Biochemist: How does a nanobody grip a site that mixes greasy helical surface with charges of both signs? Here are the sequences, numbered sequentially rather than by an antibody scheme.

The target, a bacterial EVE domain-containing protein: MFAIKAEISDPRVNAFTFTAQKTMYGGKHIAKGDTVFVFASENEGGQGLIARGIVTSVEAIAKKHGVTRQTPRVSISVRRTALAERTLGRSDLKQFTDWNDGRPGTELNFKFYRQATNKIVGISEEAAAFLSGFF

The starting nanobody: QVQLVESGGGLVQAGGSLRLSCAASGSISGIGLMGWYRQAPGKERELVAAITVKRGTPYYADSVKGRFTISRDNAKNTVYLQMNSLKPEDTAVYYCAALDIVTLDEYWGQGTQVTVSS

Co-folded model of the target and the binder:
């Protein structure tokens, strides 16, 4: 399963389009039909977790010529399947700082908030189950 | 402030079945997720199955899909794990866990031993 943190203009839309997003922590393997949890980036005015959806399209972005180190990027479309019913964001997740404790909160804090860049990430079964508690 | 009490573990032959129960009590209004983890000797604790409290949406580890079923009785605040087609690899201590989605506190039961003999 996957998660994305990105700028969200309107969190109430039933379909999201995310252009040229960085992929990290296995996020490059995101494919059509995959479940994705959507976080609205707090640096762009969001409040964290807002939605769950299904990936409806994926387009890998060609690497730039002459640049030796490039984080893989993809564009995705997502059909929303549920809205989050409880808040979960940076202020909630920053408390999880014991990076080796194996907890879902720690995984999400590490992947999304240790460096607050927008990105698509792969997440464990434990993290997906944890996030589902908010729907 | 949340207490979890497990029951239903034991010794069973391969191919057999067991049903685990976990009753939650105390300050349970914020609990949004309940489930089962297991830990075999020399291994890390791993998720087996979880269920959301509000919608009853189940999640399963790949190793137990099709064999184990998680369910919840909302009236009794009790979660069940029906374990069918048990294998020796399922031998572990099984822990009930609950997540408070308001505080993000995790609560754990004492564990119950499941032993599957060949």

Structural biologist: It must cover exposed hydrocarbon while giving nearby charges suitable partners. All structures and binding effects here are predictions, with no laboratory measurement behind them. Each step is compared with the template, the best design so far.

Biochemist: What comes of swapping the nanobody's Gly32 to Glu, Leu33 to Thr and Val102 to Arg?

Structural biologist: The modelled interface deteriorates sharply. The original residues only graze the target, around Arg86, Ala129, Phe130 and Gly133. The variant cannot be placed confidently, so its contacts offer no explanation.

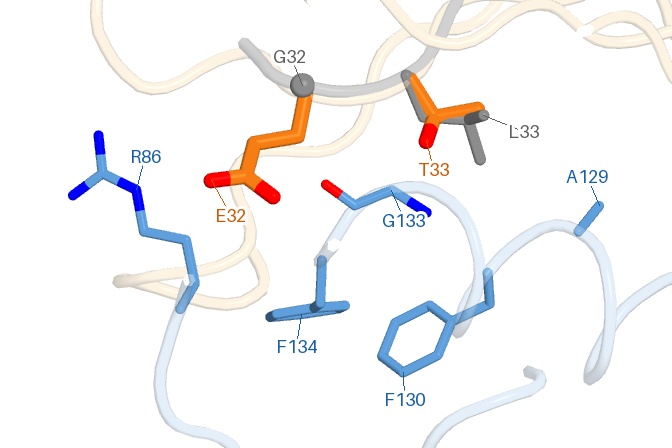
Leu33 to Thr and Gly32 to Glu, overlaid on the earlier pose near Ala129 and Gly133, with old side chains gray, new ones orange and target residues blue. Each close-up shows one of several predicted models, with close polar atoms joined by dashes; the text goes by what most predictions agree on, which may be fewer bonds.

Biochemist: Val102 to Ala and Glu106 to Tyr?

Structural biologist: Predicted affinity is higher, making this the template. In CDR3, Glu106 hardly reaches the target, whereas tyrosine rests against its Pro104 and Phe130. Ala102 makes no lasting contact, and the binder's Asp105 gains a salt bridge to target Arg103. The ring probably helps, though neither swap is isolated.

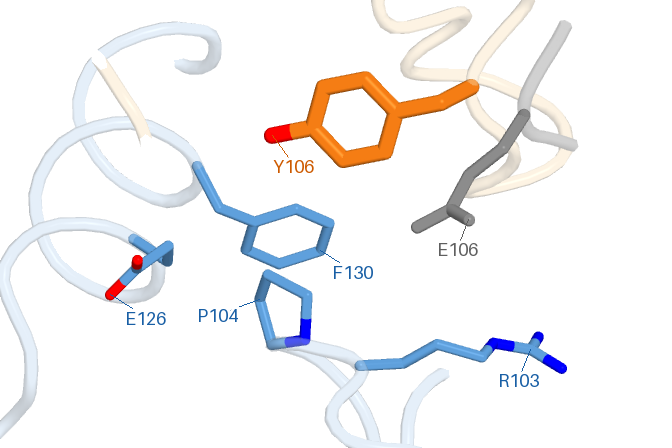
Glu106 to Tyr beside target Pro104 and Phe130.

Biochemist: Tyr59 to Glu with Tyr106 to Phe?

Structural biologist: That is a much poorer predicted binder. Phe106 preserves the packing, but Glu59 in CDR2 keeps only a hydrogen bond to target Ser132, losing the ring's packing against Met1 and Ser132. That loss is a plausible cause, although the Asp105 bridge also disappears.

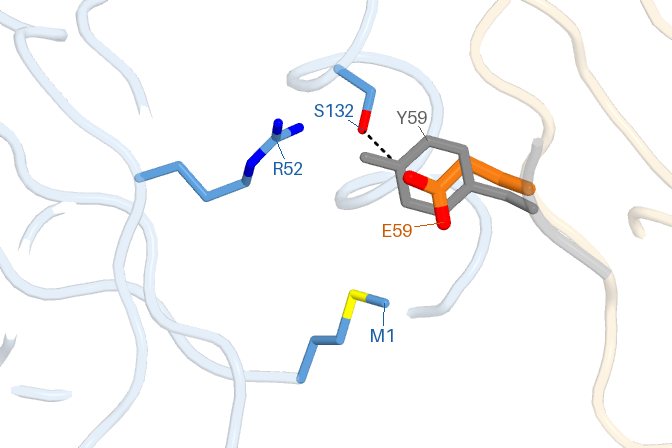
Tyr59 to Glu near target Met1 and Ser132.

Biochemist: Tyr59 to Phe and Tyr106 to His?

Structural biologist: Predicted affinity is far lower, and no reliable pose emerges. Phenylalanine lacks the hydroxyl for bonding to target Ser132, and histidine is smaller and more polar than tyrosine, but the blame cannot be assigned.

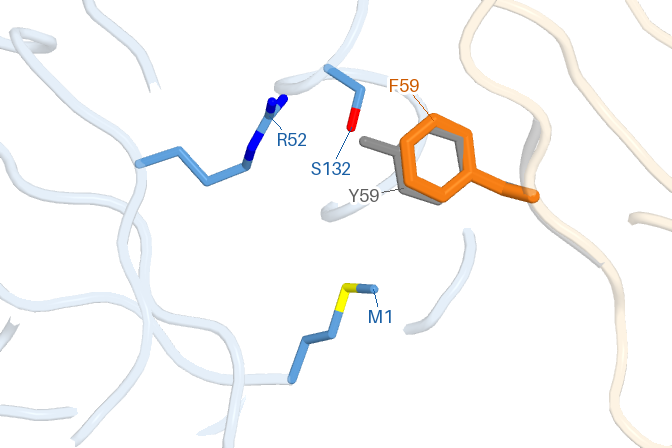
Tyr59 to Phe, overlaid on the earlier pose near target Met1 and Ser132.

Biochemist: Gly30 to Asn and Ile101 to Val?

Structural biologist: The modelled interface improves, and both swaps join the template. Asn30 gives CDR1 a hydrogen bond to target Arg86 that glycine lacked. Valine covers the target's Arg86, Gly133 and Phe134 as isoleucine did, so the new bond is the likelier contributor.

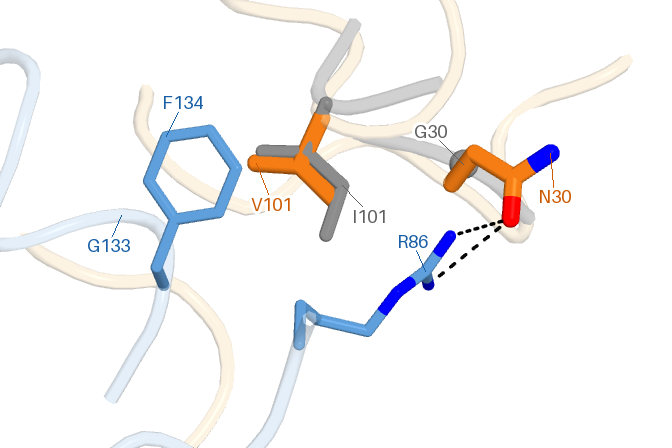
Gly30 to Asn and Ile101 to Val around target Arg86, Gly133 and Phe134.

Biochemist: Lys54 to Asn plus Leu99 to Val?

Structural biologist: Predicted binding is about level, so the template stays. Asn54 replaces lysine's packing and salt bridge at target Glu85 with a hydrogen bond, while Val99 still meets Phe130. Elsewhere, framework contacts with target Glu125 vanish and Tyr106 picks up Pro104 again.

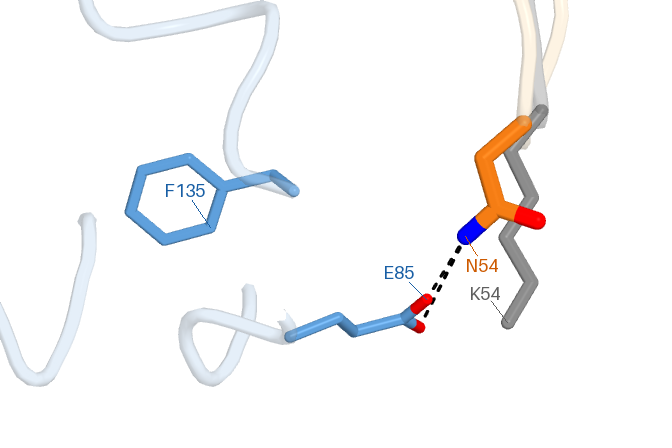
Lys54 to Asn near target Glu85 and Phe135.

Biochemist: Tyr106 to Leu alone?

Structural biologist: It is predicted to weaken binding. Tyrosine lies against target Phe130, while leucine finds no stable contact. Greasiness alone seems insufficient without a ring's reach and flat face.

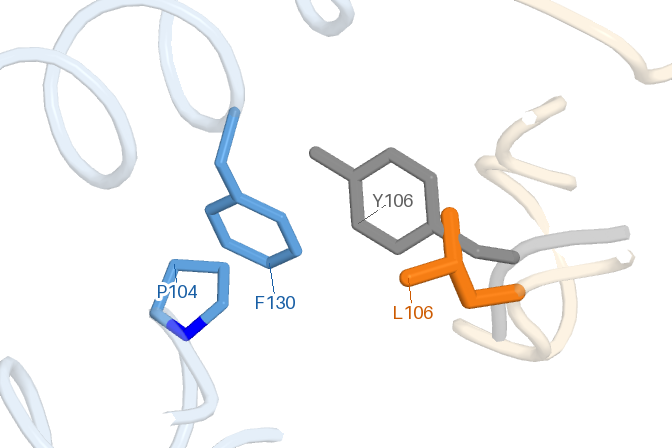
Tyr106 to Leu near target Pro104 and Phe130.

Biochemist: And reversing a charge, Arg55 to Glu?

Structural biologist: This is a better predicted binder and becomes the template. Position 55 changes salt-bridge partners, from the target's Glu85 to its Arg52. Since the binder's Lys54 already pairs with Glu85, the loop now complements both charges, which may explain the gain.

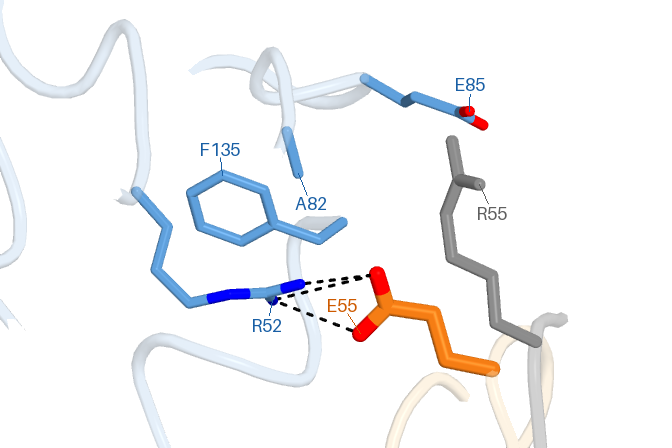
Arg55 to Glu with target Arg52 and Glu85.

Biochemist: Asn30 to Glu, Gly32 to Tyr and Glu55 to Tyr?

Structural biologist: The modelled interface deteriorates greatly. Glu30 forms a salt bridge with target Arg86, but Tyr32 merely brushes the surface, and Tyr55 gives up the Arg52 bridge for a hydrogen bond to Glu85. Other contacts shift both ways, with Tyr106 leaving target Phe130 and framework Tyr37 losing its bond to Glu126. No single cause stands out.

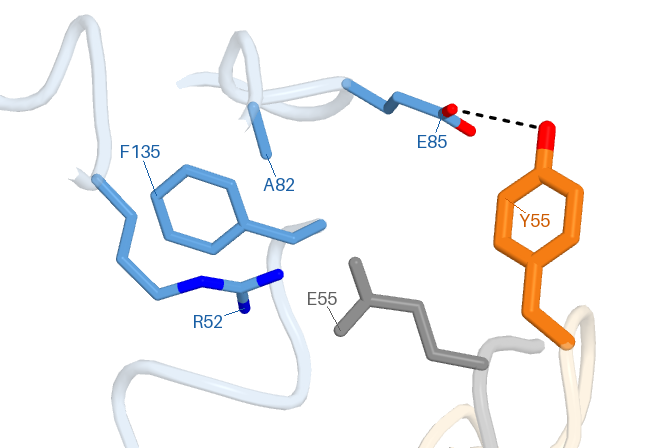
Glu55 to Tyr near target Arg52 and Glu85.

Biochemist: Leu99 to Thr, Leu104 to Phe and Tyr106 to Gln?

Structural biologist: Predicted affinity is much lower. Thr99 still touches target Phe130, and Phe104 occupies leucine's patch of Leu88, Asp92, Phe96 and Phe134. Gln106 loses Phe130, echoing Leu106, though a more polar 99 or bulkier 104 could add to the cost.

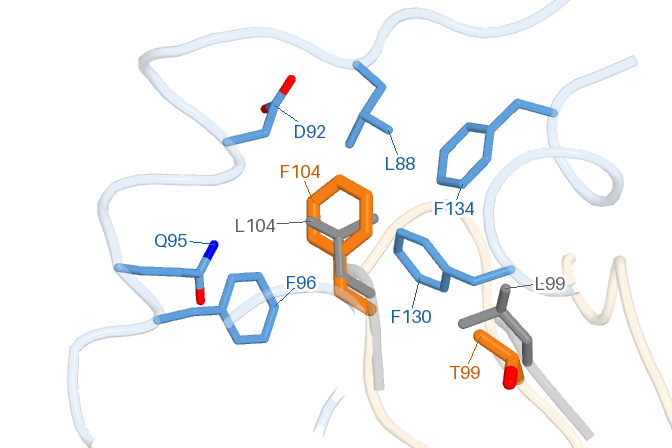
Leu104 to Phe and Leu99 to Thr among target Leu88, Phe96, Phe130 and Phe134.

Biochemist: Asn30 to Arg, Pro58 to Ala and Ala102 to Gly?

Structural biologist: Predicted binding hardly moves, and the template stands. Arg30 only skims target Arg86, while 58 and 102 stay clear of the target. The lost hydrogen bond therefore appears dispensable in this combination.

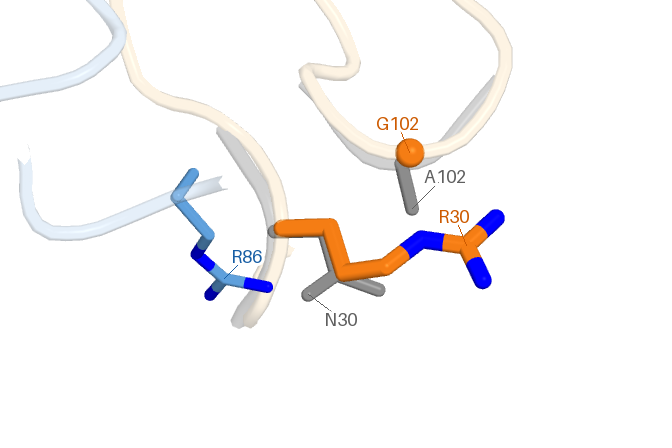
Asn30 to Arg and Ala102 to Gly near target Arg86.

Biochemist: Val53 to Ile and Asp105 to His?

Structural biologist: The modelled interface is no better or worse, so neither is kept. Position 53 has no steady partner, and by now Asp105 only grazes target Arg103, leaving histidine little to lose.

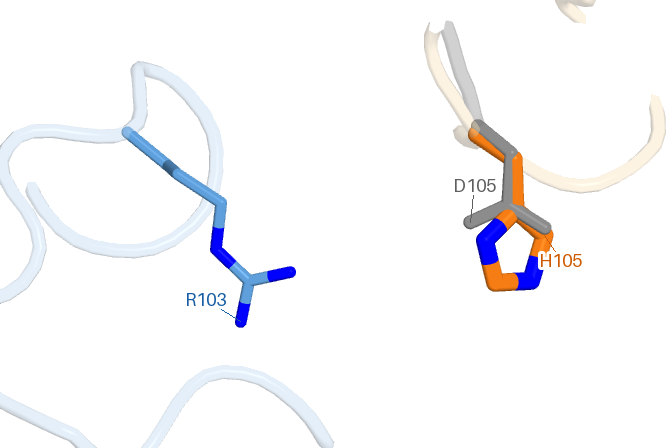
Asp105 to His near target Arg103.

Biochemist: Ala50 to Leu with Tyr59 to Gln?

Structural biologist: Together they are predicted to weaken binding. Leu50, like alanine, scarcely meets target Ala129. Gln59 retains Ala129 and bonds to the Glu125 backbone, but abandons Met1, Ala128 and Ser132. Tyrosine's broad coverage seems hard to replace.

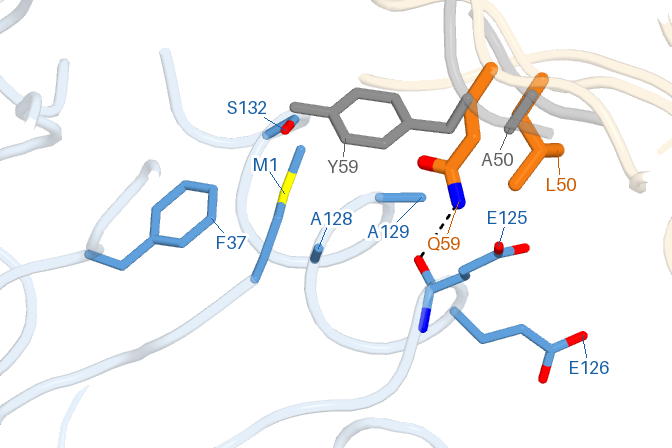
Tyr59 to Gln and Ala50 to Leu near target Glu125, Ala129 and Ser132.

Biochemist: Val53 to Ile by itself?

Structural biologist: Predicted affinity is essentially unchanged, as is the template. Neither side chain engages the target, so the extra carbon apparently has nothing to cover.

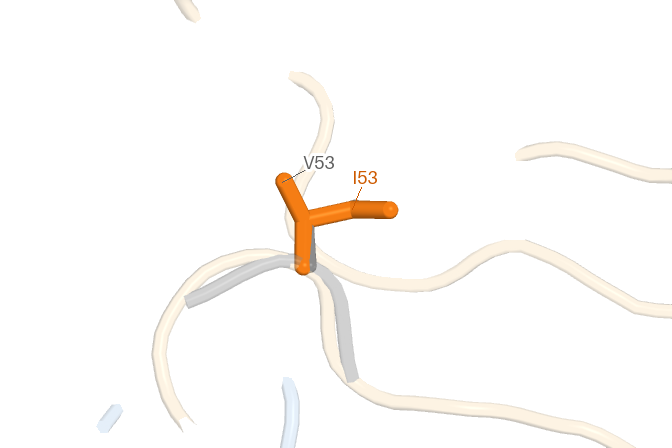
Val53 to Ile, with no target residue close enough to draw.

Biochemist: Leu33 to Gly?

Structural biologist: This is a poorer predicted binder. Leucine's packing against target Ala129 disappears, and a new backbone hydrogen bond from the binder's Ser29 to Arg86 seemingly cannot compensate. Glycine may also loosen CDR1.

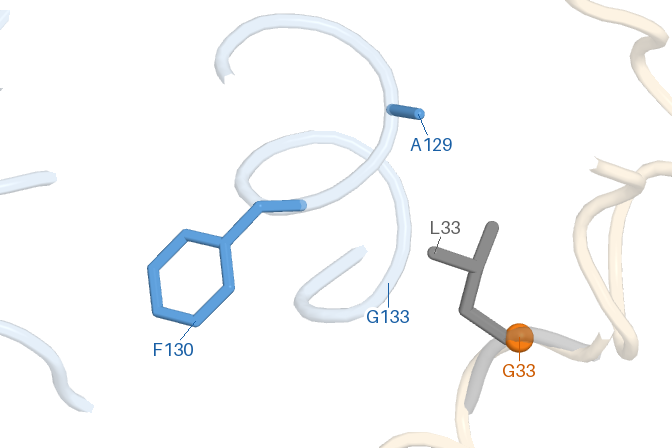
Leu33 to Gly near target Ala129, Phe130 and Gly133.

Biochemist: Lys54 to Arg, Thr57 to Ile and Pro58 to Thr?

Structural biologist: The trio is predicted to strengthen binding and is kept. Arg54 preserves the bridge to target Glu85 and adds packing against Phe135, which suits its flat guanidinium group. Ile57 just brushes target Arg52, and Thr58 has no steady contact. Arginine is the likeliest contributor, but is never tried alone.

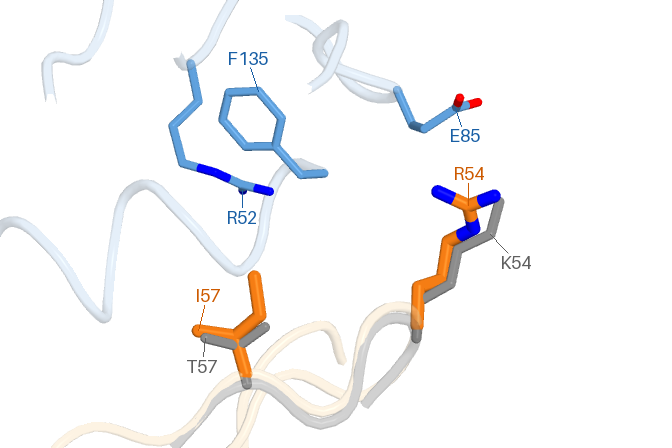
Lys54 to Arg and Thr57 to Ile near target Arg52, Glu85 and Phe135.

Biochemist: Which design is best overall?

Structural biologist: That one, a far better predicted binder than the start, with a confidently modelled interface.

Its sequence: QVQLVESGGGLVQAGGSLRLSCAASGSISNIGLMGWYRQAPGKERELVAAITVREGITYYADSVKGRFTISRDNAKNTVYLQMNSLKPEDTAVYYCAALDVATLDYYWGQGTQVTVSS

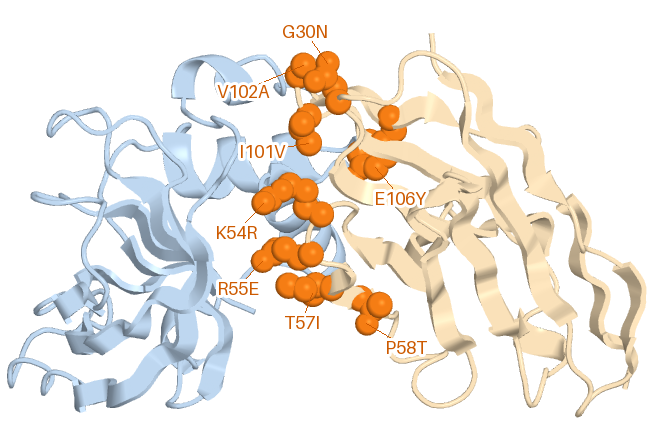
The final complex, with the target pale blue, the binder pale orange and changed side chains as orange spheres.

Biochemist: So what does this target want?

Structural biologist: The predictions favor nonpolar cover for its C-terminal helix and neighboring patch: Leu33 on Ala129, Leu99 and an aromatic Tyr106 on Phe130, and Val101 and Leu104 around Phe134. Tyr59 supplies both packing and a hydrogen bond at Ser132. At the charged edge they favor Arg54 facing Glu85 and Glu55 facing Arg52, with Asn30 bonding to Arg86 and framework Tyr37 to Glu126.

They argue against stripping the side chain from 33 or putting leucine at 106. Every variant replacing either Tyr59 or Tyr106 fares worse, though usually with other swaps present. Extra bulk at 53 offers no predicted gain.